# Fitting a Minibinder to a DUF1853 Family Protein

The surface to be covered belongs to a DUF1853 family protein from Photobacterium. A stretch of strand runs through it, mixing hydrophobic and acidic side chains, with helices and loops alongside. The binder is a 90-residue miniprotein.

Target sequence: MSSNQLLQNQPLNHKQSSPNPFEAVLHLPPLLTGHDYIIDQDWLAQFRQSANIPADSSYQGNPRLGFYYQWLWQQLILEHPHYDLVAEELQLHDNKQTLGAIDFLVRNLMTGELEHWEVAIKFYLAWEQSWPGPNAKDNLDKKAKRMLEHQLALSDHMAYQQQLSPIFGQVAVRRLIMQGRLFYPEDQTSQGSGISLNPGASIGRWCYSHQLQDKILRPLTKREWIAPPPFSTLATPPLTGVISHPAMAVDAQENLWFVMPDHWPAQQPEHRLGHQMVK

Starting binder sequence: MTDDDRDRDRDEDEEERERRRLDEFAEADLRARLPALVAFVPPFREALKTSDGDDDDEWRRQFLRQLERQLEHVLYKLRRRRERRRERRR

The predicted pose of the binder on its target:
Amino acid sequence: MSSNQLLQNQPLNHKQSSPNPFEAVLHLPPLLTGHDYIIDQDWLAQFRQSANIPADSSYQGNPRLGFYYQWLWQQLILEHPHYDLVAEELQLHDNKQTLGAIDFLVRNLMTGELEHWEVAIKFYLAWEQSWPGPNAKDNLDKKAKRMLEHQLALSDHMAYQQQLSPIFGQVAVRRLIMQGRLFYPEDQTSQGSGISLNPGASIGRWCYSHQLQDKILRPLTKREWIAPPPFSTLATPPLTGVISHPAMAVDAQENLWFVMPDHWPAQQPEHRLGHQMVK
Amino acid sequence: MTDDDRDRDRDEDEEERERRRLDEFAEADLRARLPALVAFVPPFREALKTSDGDDDDEWRRQFLRQLERQLEHVLYKLRRRRERRRERRR
Repeated sequence: MSSNQLLQNQPLNHKQSSPNPFEAVLHLPPLLTGHDYIIDQDWLAQFRQSANIPADSSYQGNPRLGFYYQWLWQQLILEHPHYDLVAEELQLHDNKQTLGAIDFLVRNLMTGELEHWEVAIKFYLAWEQSWPGPNAKDNLDKKAKRMLEHQLALSDHMAYQQQLSPIFGQVAVRRLIMQGRLFYPEDQTSQGSGISLNPGASIGRWCYSHQLQDKILRPLTKREWIAPPPFSTLATPPLTGVISHPAMAVDAQENLWFVMPDHWPAQQPEHRLGHQMVK
Repeated sequence: MTDDDRDRDRDEDEEERERRRLDEFAEADLRARLPALVAFVPPFREALKTSDGDDDDEWRRQFLRQLERQLEHVLYKLRRRRERRRERRR
């Protein structure tokens, strides 16, 4: 309830109904802790303290949320007085095969060191003994392992050392910036994971479509998952009926919800798509 | 004379010196990378010219675009720092 409550307590009403996405990213706690590469809330607070908020310009890139989120971080780095953006989406190849892409190489101007940053915006729901995402193939522990063991290892790969280090330098610091929100079912308040969760992470609730009765939940757009507006400023009508696609929403107490299709996390058979009626 | 005026002026001068120092370091760091980036691109483009007829080697084209994007970032940062210096002179 931490970061959403801060955003929800700004009752300015004329012209300012949409929260600033850069401010939201700067205040959204990391999901994870317990690894040297994972940023903590102190690092994020220090970054925020000196950050310049970019002029609000329209994002015109890939509409998927992860690309929008990476663009938000790009802008924050470009305007930050203590960092210089050295490279972005730096593809690494070995024998003409792509090994992957480094999200950011960043020069820390205060230390002089080159840093490798990987960023991800993720939303996970506690279900049985795991943390699937709205897309049930996505899983918190699997994603964290891939980020820590594969993505952040790209700057140690021989291909980096031979081909890119002469241009960009050796990486001295590696950071995982994995932000997002965790959602519990209504009757649950905690669940463990393989990698440690940040106790300060943004927490919401989730329910199935059939549990929606008597809840007044106003749906959010994908971009609003990062920067949820206050309930009172949303013009969309509350969710009703059968929910066929995961929907994030906010209630009158400013709590965040995910409403899930009743078949989740099972994959929906193709034949059942015709039974989903949306009002 | 007031001590508040002197303290305020001193604080502003120190902040300005730190910003100039950071800007100068960033500019020097960007400039140091330019010759390596420029030297790296032309030999790669020559290698693409000597590959099989229709040069549709997608991985090499993607890699070249990536290097050109990094050059654009460097040039953007140099331009932004020059613009900020001009704004301070006003």

Every structure and outcome here comes from computation, and none from measurement. Each variant makes one substitution in the current lead, the best binder so far, and is compared with it.

## Leucine 37 to asparagine

True or false: changing leucine 37 to asparagine would boost the binder's affinity for the target.

Prediction: False; affinity goes down. Neither the starting binder nor this variant in its first helix can be placed reliably on the target, so the comparison is uncertain and no contact explains it. Leu37 stays.

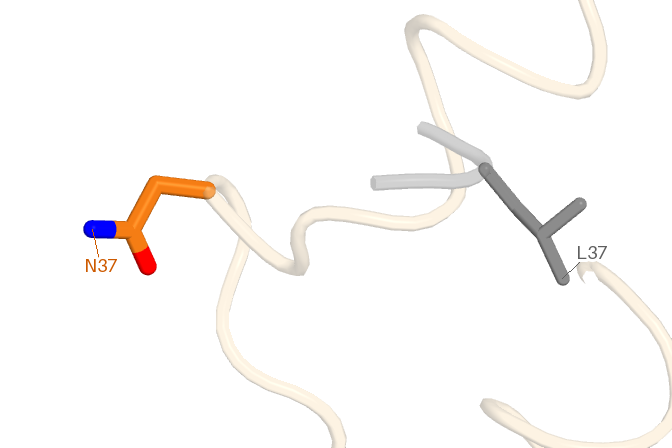
Leucine 37 to asparagine, with the old binder laid onto the new pose, the old side chain gray and the new one orange; target residues, blue in close-ups, are too distant to appear. Dashes in these pictures mark polar contacts in a single prediction; the text follows the consensus of the predictions, so the two can differ.

## Glutamine 66 to asparagine

Classify the effect of glutamine 66 to asparagine on affinity: enhancing, neutral, or detrimental?

Prediction: Enhancing. The binder now has a credible position on the target. Asn66, in its second helix, hydrogen-bonds to the backbone of target Glu89 and rests against Leu90. Asparagine carries the same amide on a chain one carbon shorter, which may suit the distance to the strand. This variant becomes the current lead.

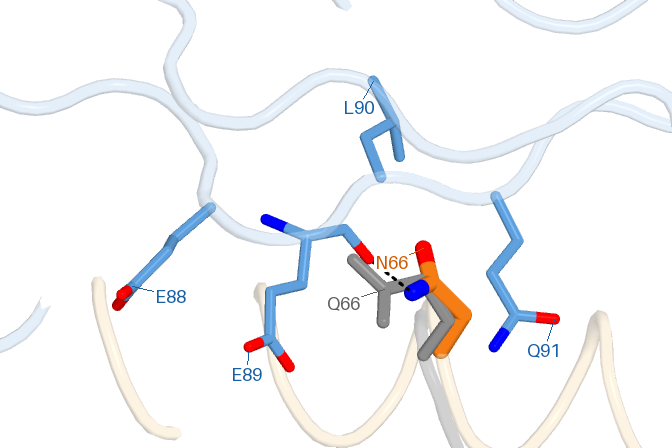
Glutamine 66 to asparagine, with target Glu88, Glu89, Leu90 and Gln91.

## Arginine 80 to asparagine

Any binding penalty from changing arginine 80 to asparagine?

Prediction: Yes, a large one. Arg80, in the binder's second helix, forms a salt bridge with target Glu79. Asparagine has neither the charge nor the reach to replace it, which may be why the variant has no dependable placement. Arg80 is kept.

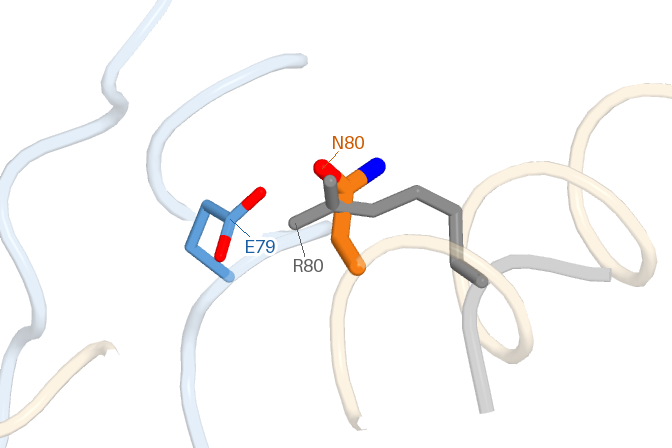
Arginine 80 to asparagine, with target Glu79.

## Leucine 30 to arginine

True or false: changing leucine 30 to arginine would strengthen binding.

Prediction: False; affinity falls sharply. Leu30, in the binder's first helix, only grazes target Asp84. A positive charge near that acid looks attractive, yet the binder's position becomes uncertain. So faint a contact does not explain the loss. Leu30 stays.

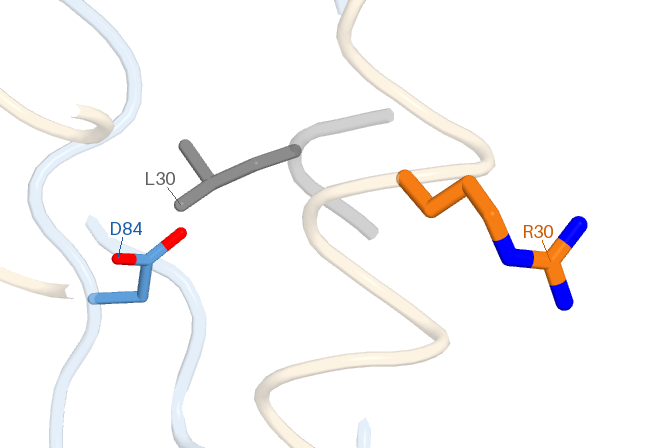
Leucine 30 to arginine, laid onto the earlier design's pose, with target Asp84.

## Alanine 26 to lysine

Is alanine 26 to lysine enhancing, neutral, or detrimental for affinity?

Prediction: Strongly detrimental. Ala26, in the binder's first helix, tucks against target Asp84 and Leu109. With lysine, no convincing complex emerges. A space that fits a methyl group probably cannot take a long side chain, even one that complements the nearby charge. Ala26 is retained.

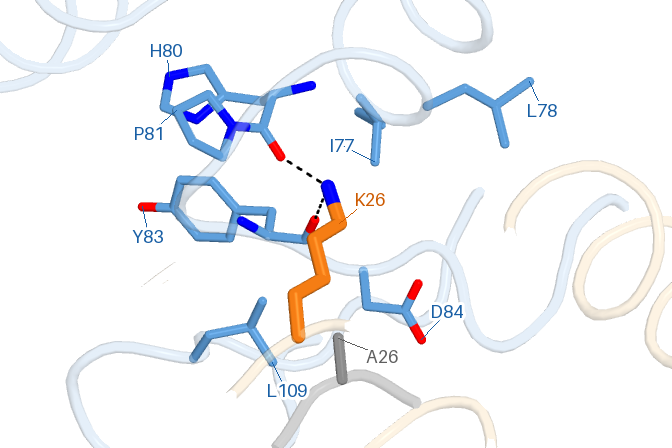
Alanine 26 to lysine, with target residues including Leu78, Tyr83, Asp84 and Leu109.

## Leucine 30 to valine

Does binding pay a price for changing leucine 30 to valine?

Prediction: Yes, a heavy one. Leucine's light touch on target Asp84 again gives way to an unreliable placement. Since a long, charged residue and a small, hydrophobic one both fare badly, leucine may be supporting the binder's own fold. The current lead stands.

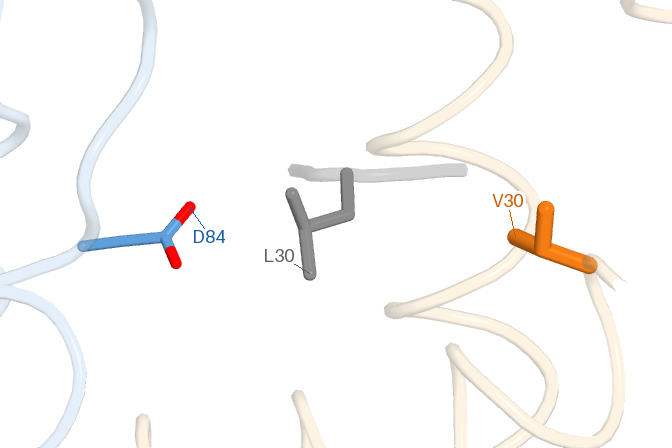
Leucine 30 to valine, laid onto the earlier design's pose, with target Asp84.

## Arginine 33 to methionine

True or false: changing arginine 33 to methionine would raise affinity.

Prediction: True, and by a wide margin. From the binder's first helix, both side chains lie against target Val86 and Phe168, a hydrophobic pair that plausibly suits methionine.

The new contacts, however, appear elsewhere. Binder Asn66 gains a hydrogen bond to the backbone of target Gln91, binder Lys77 meets target Leu85, and binder Arg80 hydrogen-bonds to the backbone of target Leu78. The benefit may therefore reflect how this particular binder settles as a whole. Met33 is carried forward.

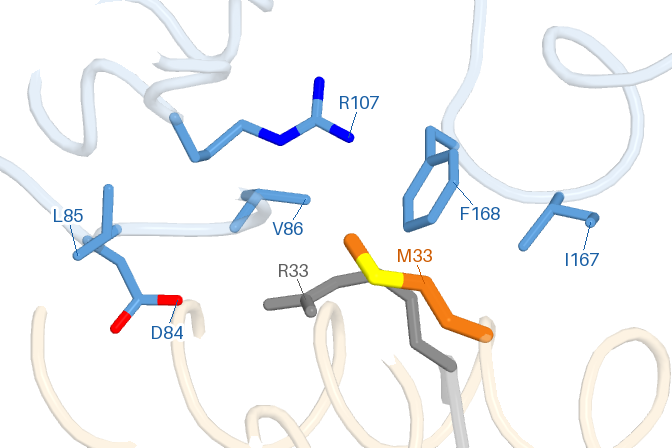
Arginine 33 to methionine, with target residues including Val86, Arg107 and Phe168.

## Tryptophan 59 to tyrosine

How would you classify tryptophan 59 to tyrosine: enhancing, neutral, or detrimental?

Prediction: Highly detrimental to affinity. Trp59, in the binder's second helix, leans on target His93 and Lys96, whereas the variant cannot be positioned with confidence. Tyrosine is smaller but still aromatic, and the contacts alone do not account for so large a drop. Trp59 stays.

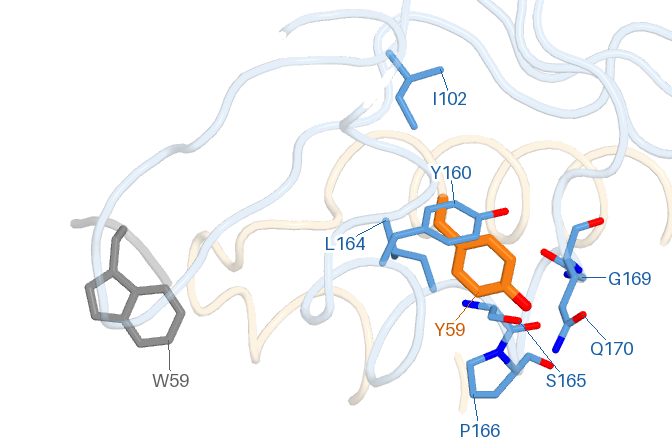
Tryptophan 59 to tyrosine, laid onto the earlier design's pose, with target residues including Tyr160, Leu164 and Pro166.

## Histidine 73 to leucine

Any binding penalty from changing histidine 73 to leucine?

Prediction: None; it's a bonus. His73, in the binder's second helix, only skims target Leu85, Val86 and Ala87. Leucine packs against Leu85 and Ala87, probably because a nonpolar side chain matches them better than a polar ring does. Although binder Leu30 loses its contact with target Asp84, Leu73 joins the current lead.

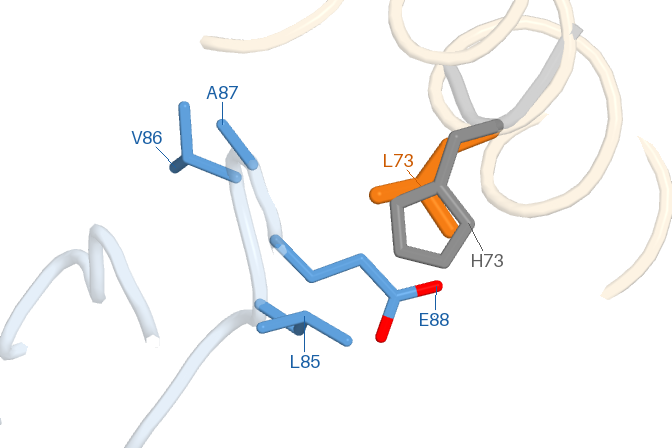
Histidine 73 to leucine, with target Leu85, Val86, Ala87 and Glu88.

## Tryptophan 59 to tyrosine, alongside Leu73

True or false: with Leu73 in the binder, tryptophan 59 to tyrosine would boost affinity.

Prediction: False; affinity stays about level. Tyrosine keeps tryptophan's contacts with target His93 and Lys96, reaches Gln97, and hydrogen-bonds to the Lys96 backbone. Extra contacts need not make a better design, and Trp59 remains. Notice that the same substitution is costly in one background and harmless in another, perhaps because Leu73 steadies the interface.

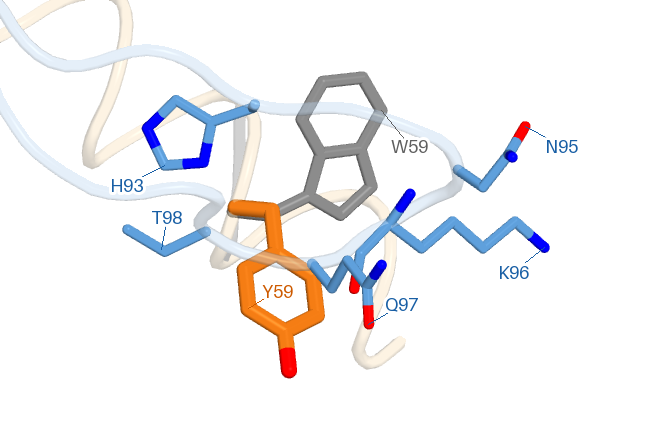
Tryptophan 59 to tyrosine, with target residues including His93, Lys96 and Gln97.

## Asparagine 66 to glutamine

Classify the return of asparagine 66 to glutamine: enhancing, neutral, or detrimental?

Prediction: Detrimental to affinity. Asn66 hydrogen-bonds to the target backbone at Glu89 and Gln91. Glutamine still lies against Leu90 and Gln91 but keeps only the bond to Gln91.

Other contacts shift too. Binder Phe63 loses target His93 and Leu164, binder Gln70 moves its hydrogen bond from the backbone of target Glu88 to that of Val86, and binder Phe40 gains target Ile167. The longer side chain seems to nudge the helix out of register. Asn66 is kept.

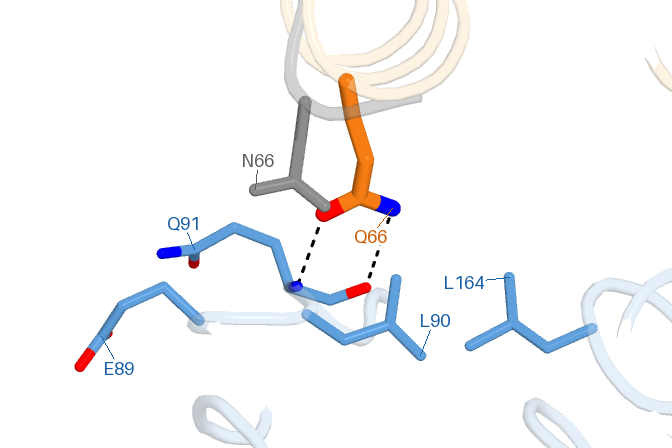
Asparagine 66 to glutamine, with target Glu89, Leu90, Gln91 and Leu164.

## Glutamine 70 to phenylalanine

Is there a binding cost to changing glutamine 70 to phenylalanine?

Prediction: Yes, a steep one. Gln70, in the binder's second helix, sits among target Ala87, Leu90 and Phe168 while hydrogen-bonding to the Glu88 backbone. Phenylalanine cannot make that bond and may be too bulky, which could explain why the variant finds no clear position. Gln70 stays.

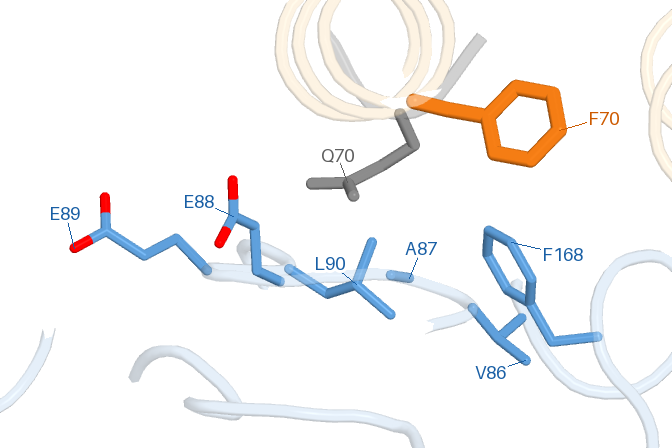
Glutamine 70 to phenylalanine, with target residues including Ala87, Glu88, Leu90 and Phe168.

## Glutamate 18 to lysine

True or false: changing glutamate 18 to lysine would tighten binding.

Prediction: False; affinity hardly moves. Glu18, in the binder's first helix, brushes target Met110, and lysine makes fuller contact with it. Such indifference to a charge reversal suggests a peripheral position. The current lead is unchanged.

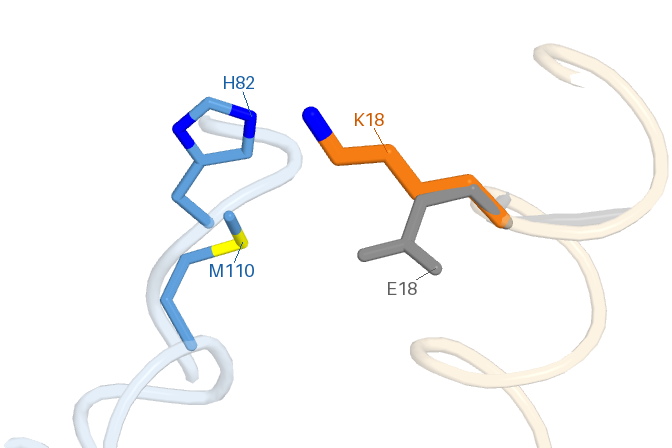
Glutamate 18 to lysine, with target His82 and Met110.

## Leucine 67 to phenylalanine

Enhancing, neutral, or detrimental: what does leucine 67 to phenylalanine do to affinity?

Prediction: Severely detrimental. Leu67, in the binder's second helix, lies just within reach of target Leu90, Leu164 and Ile167. A larger residue might seem able to close the gap, but the modelled complex becomes unreliable. The rigid ring may crowd the interface or the binder's own helices. Leu67 is retained.

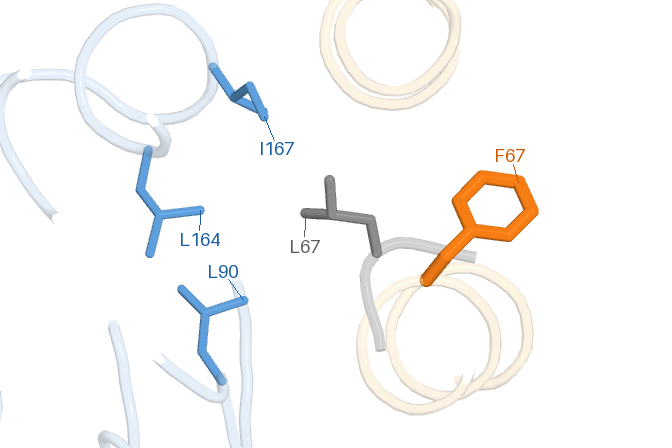
Leucine 67 to phenylalanine, with target Leu90, Leu164 and Ile167.

## Methionine 33 to arginine

Any binding penalty from returning methionine 33 to arginine?

Prediction: Essentially none, and no bonus either. Both residues rest on target Val86 and Phe168. Elsewhere, binder Asp56 picks up target Lys96, while binder Lys77 loses target Leu78. Methionine's earlier advantage thus appears to depend on context, and Leu73, the only substitution adopted since, may make it dispensable. Met33 stays.

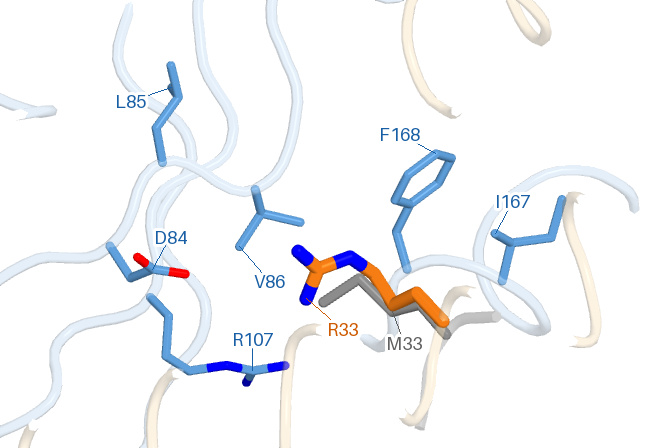
Methionine 33 to arginine, with target residues including Val86, Arg107 and Phe168.

## What does this target want from a binder?

The best design combines glutamine 66 to asparagine, arginine 33 to methionine and histidine 73 to leucine. It is predicted to bind far better than the starting binder, through a confidently modelled interface.

Its sequence: MTDDDRDRDRDEDEEERERRRLDEFAEADLRAMLPALVAFVPPFREALKTSDGDDDDEWRRQFLRNLERQLELVLYKLRRRRERRRERRR

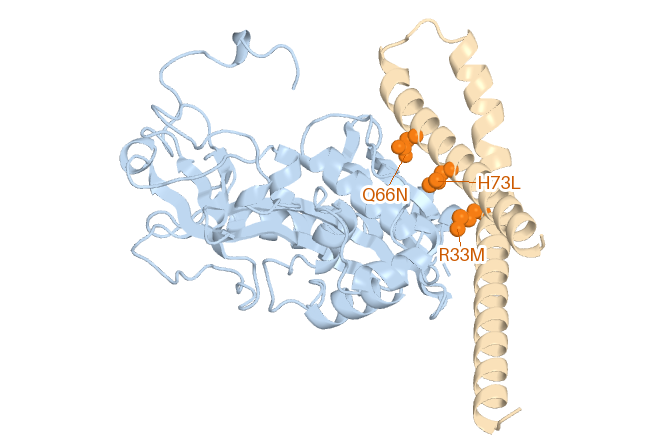
The whole final complex, with the target pale blue, the binder pale orange and side chains that differ from the start as orange spheres.

The predictions favor a helix that follows the target's strand, offering amides to its backbone and nonpolar groups to its side chains. On the binder, that means a short amide at Asn66, another amide at Gln70 and an aliphatic residue at Leu73. Farther along, positive charges meet the target's acids: binder Arg80 and Arg84 pair with target Glu79, and binder Lys77 and Arg81 with target Asp84, although only Arg80 is tested. At the helix's other end, aromatic Trp59 and Phe63 cover target His93.

In the binder's first helix, the predictions favor a small residue at 26, leucine at 30, and a long side chain at 33 to lie on target Val86 and Phe168. Once Leu73 is present, they tolerate arginine at binder position 33 or tyrosine at 59.

They disfavor lysine at binder position 26, phenylalanine at 67 or 70, a longer amide at 66 and a short, neutral residue at 80. They also caution against treating lightly contacting residues, such as binder Leu30 and Leu67, as free to change.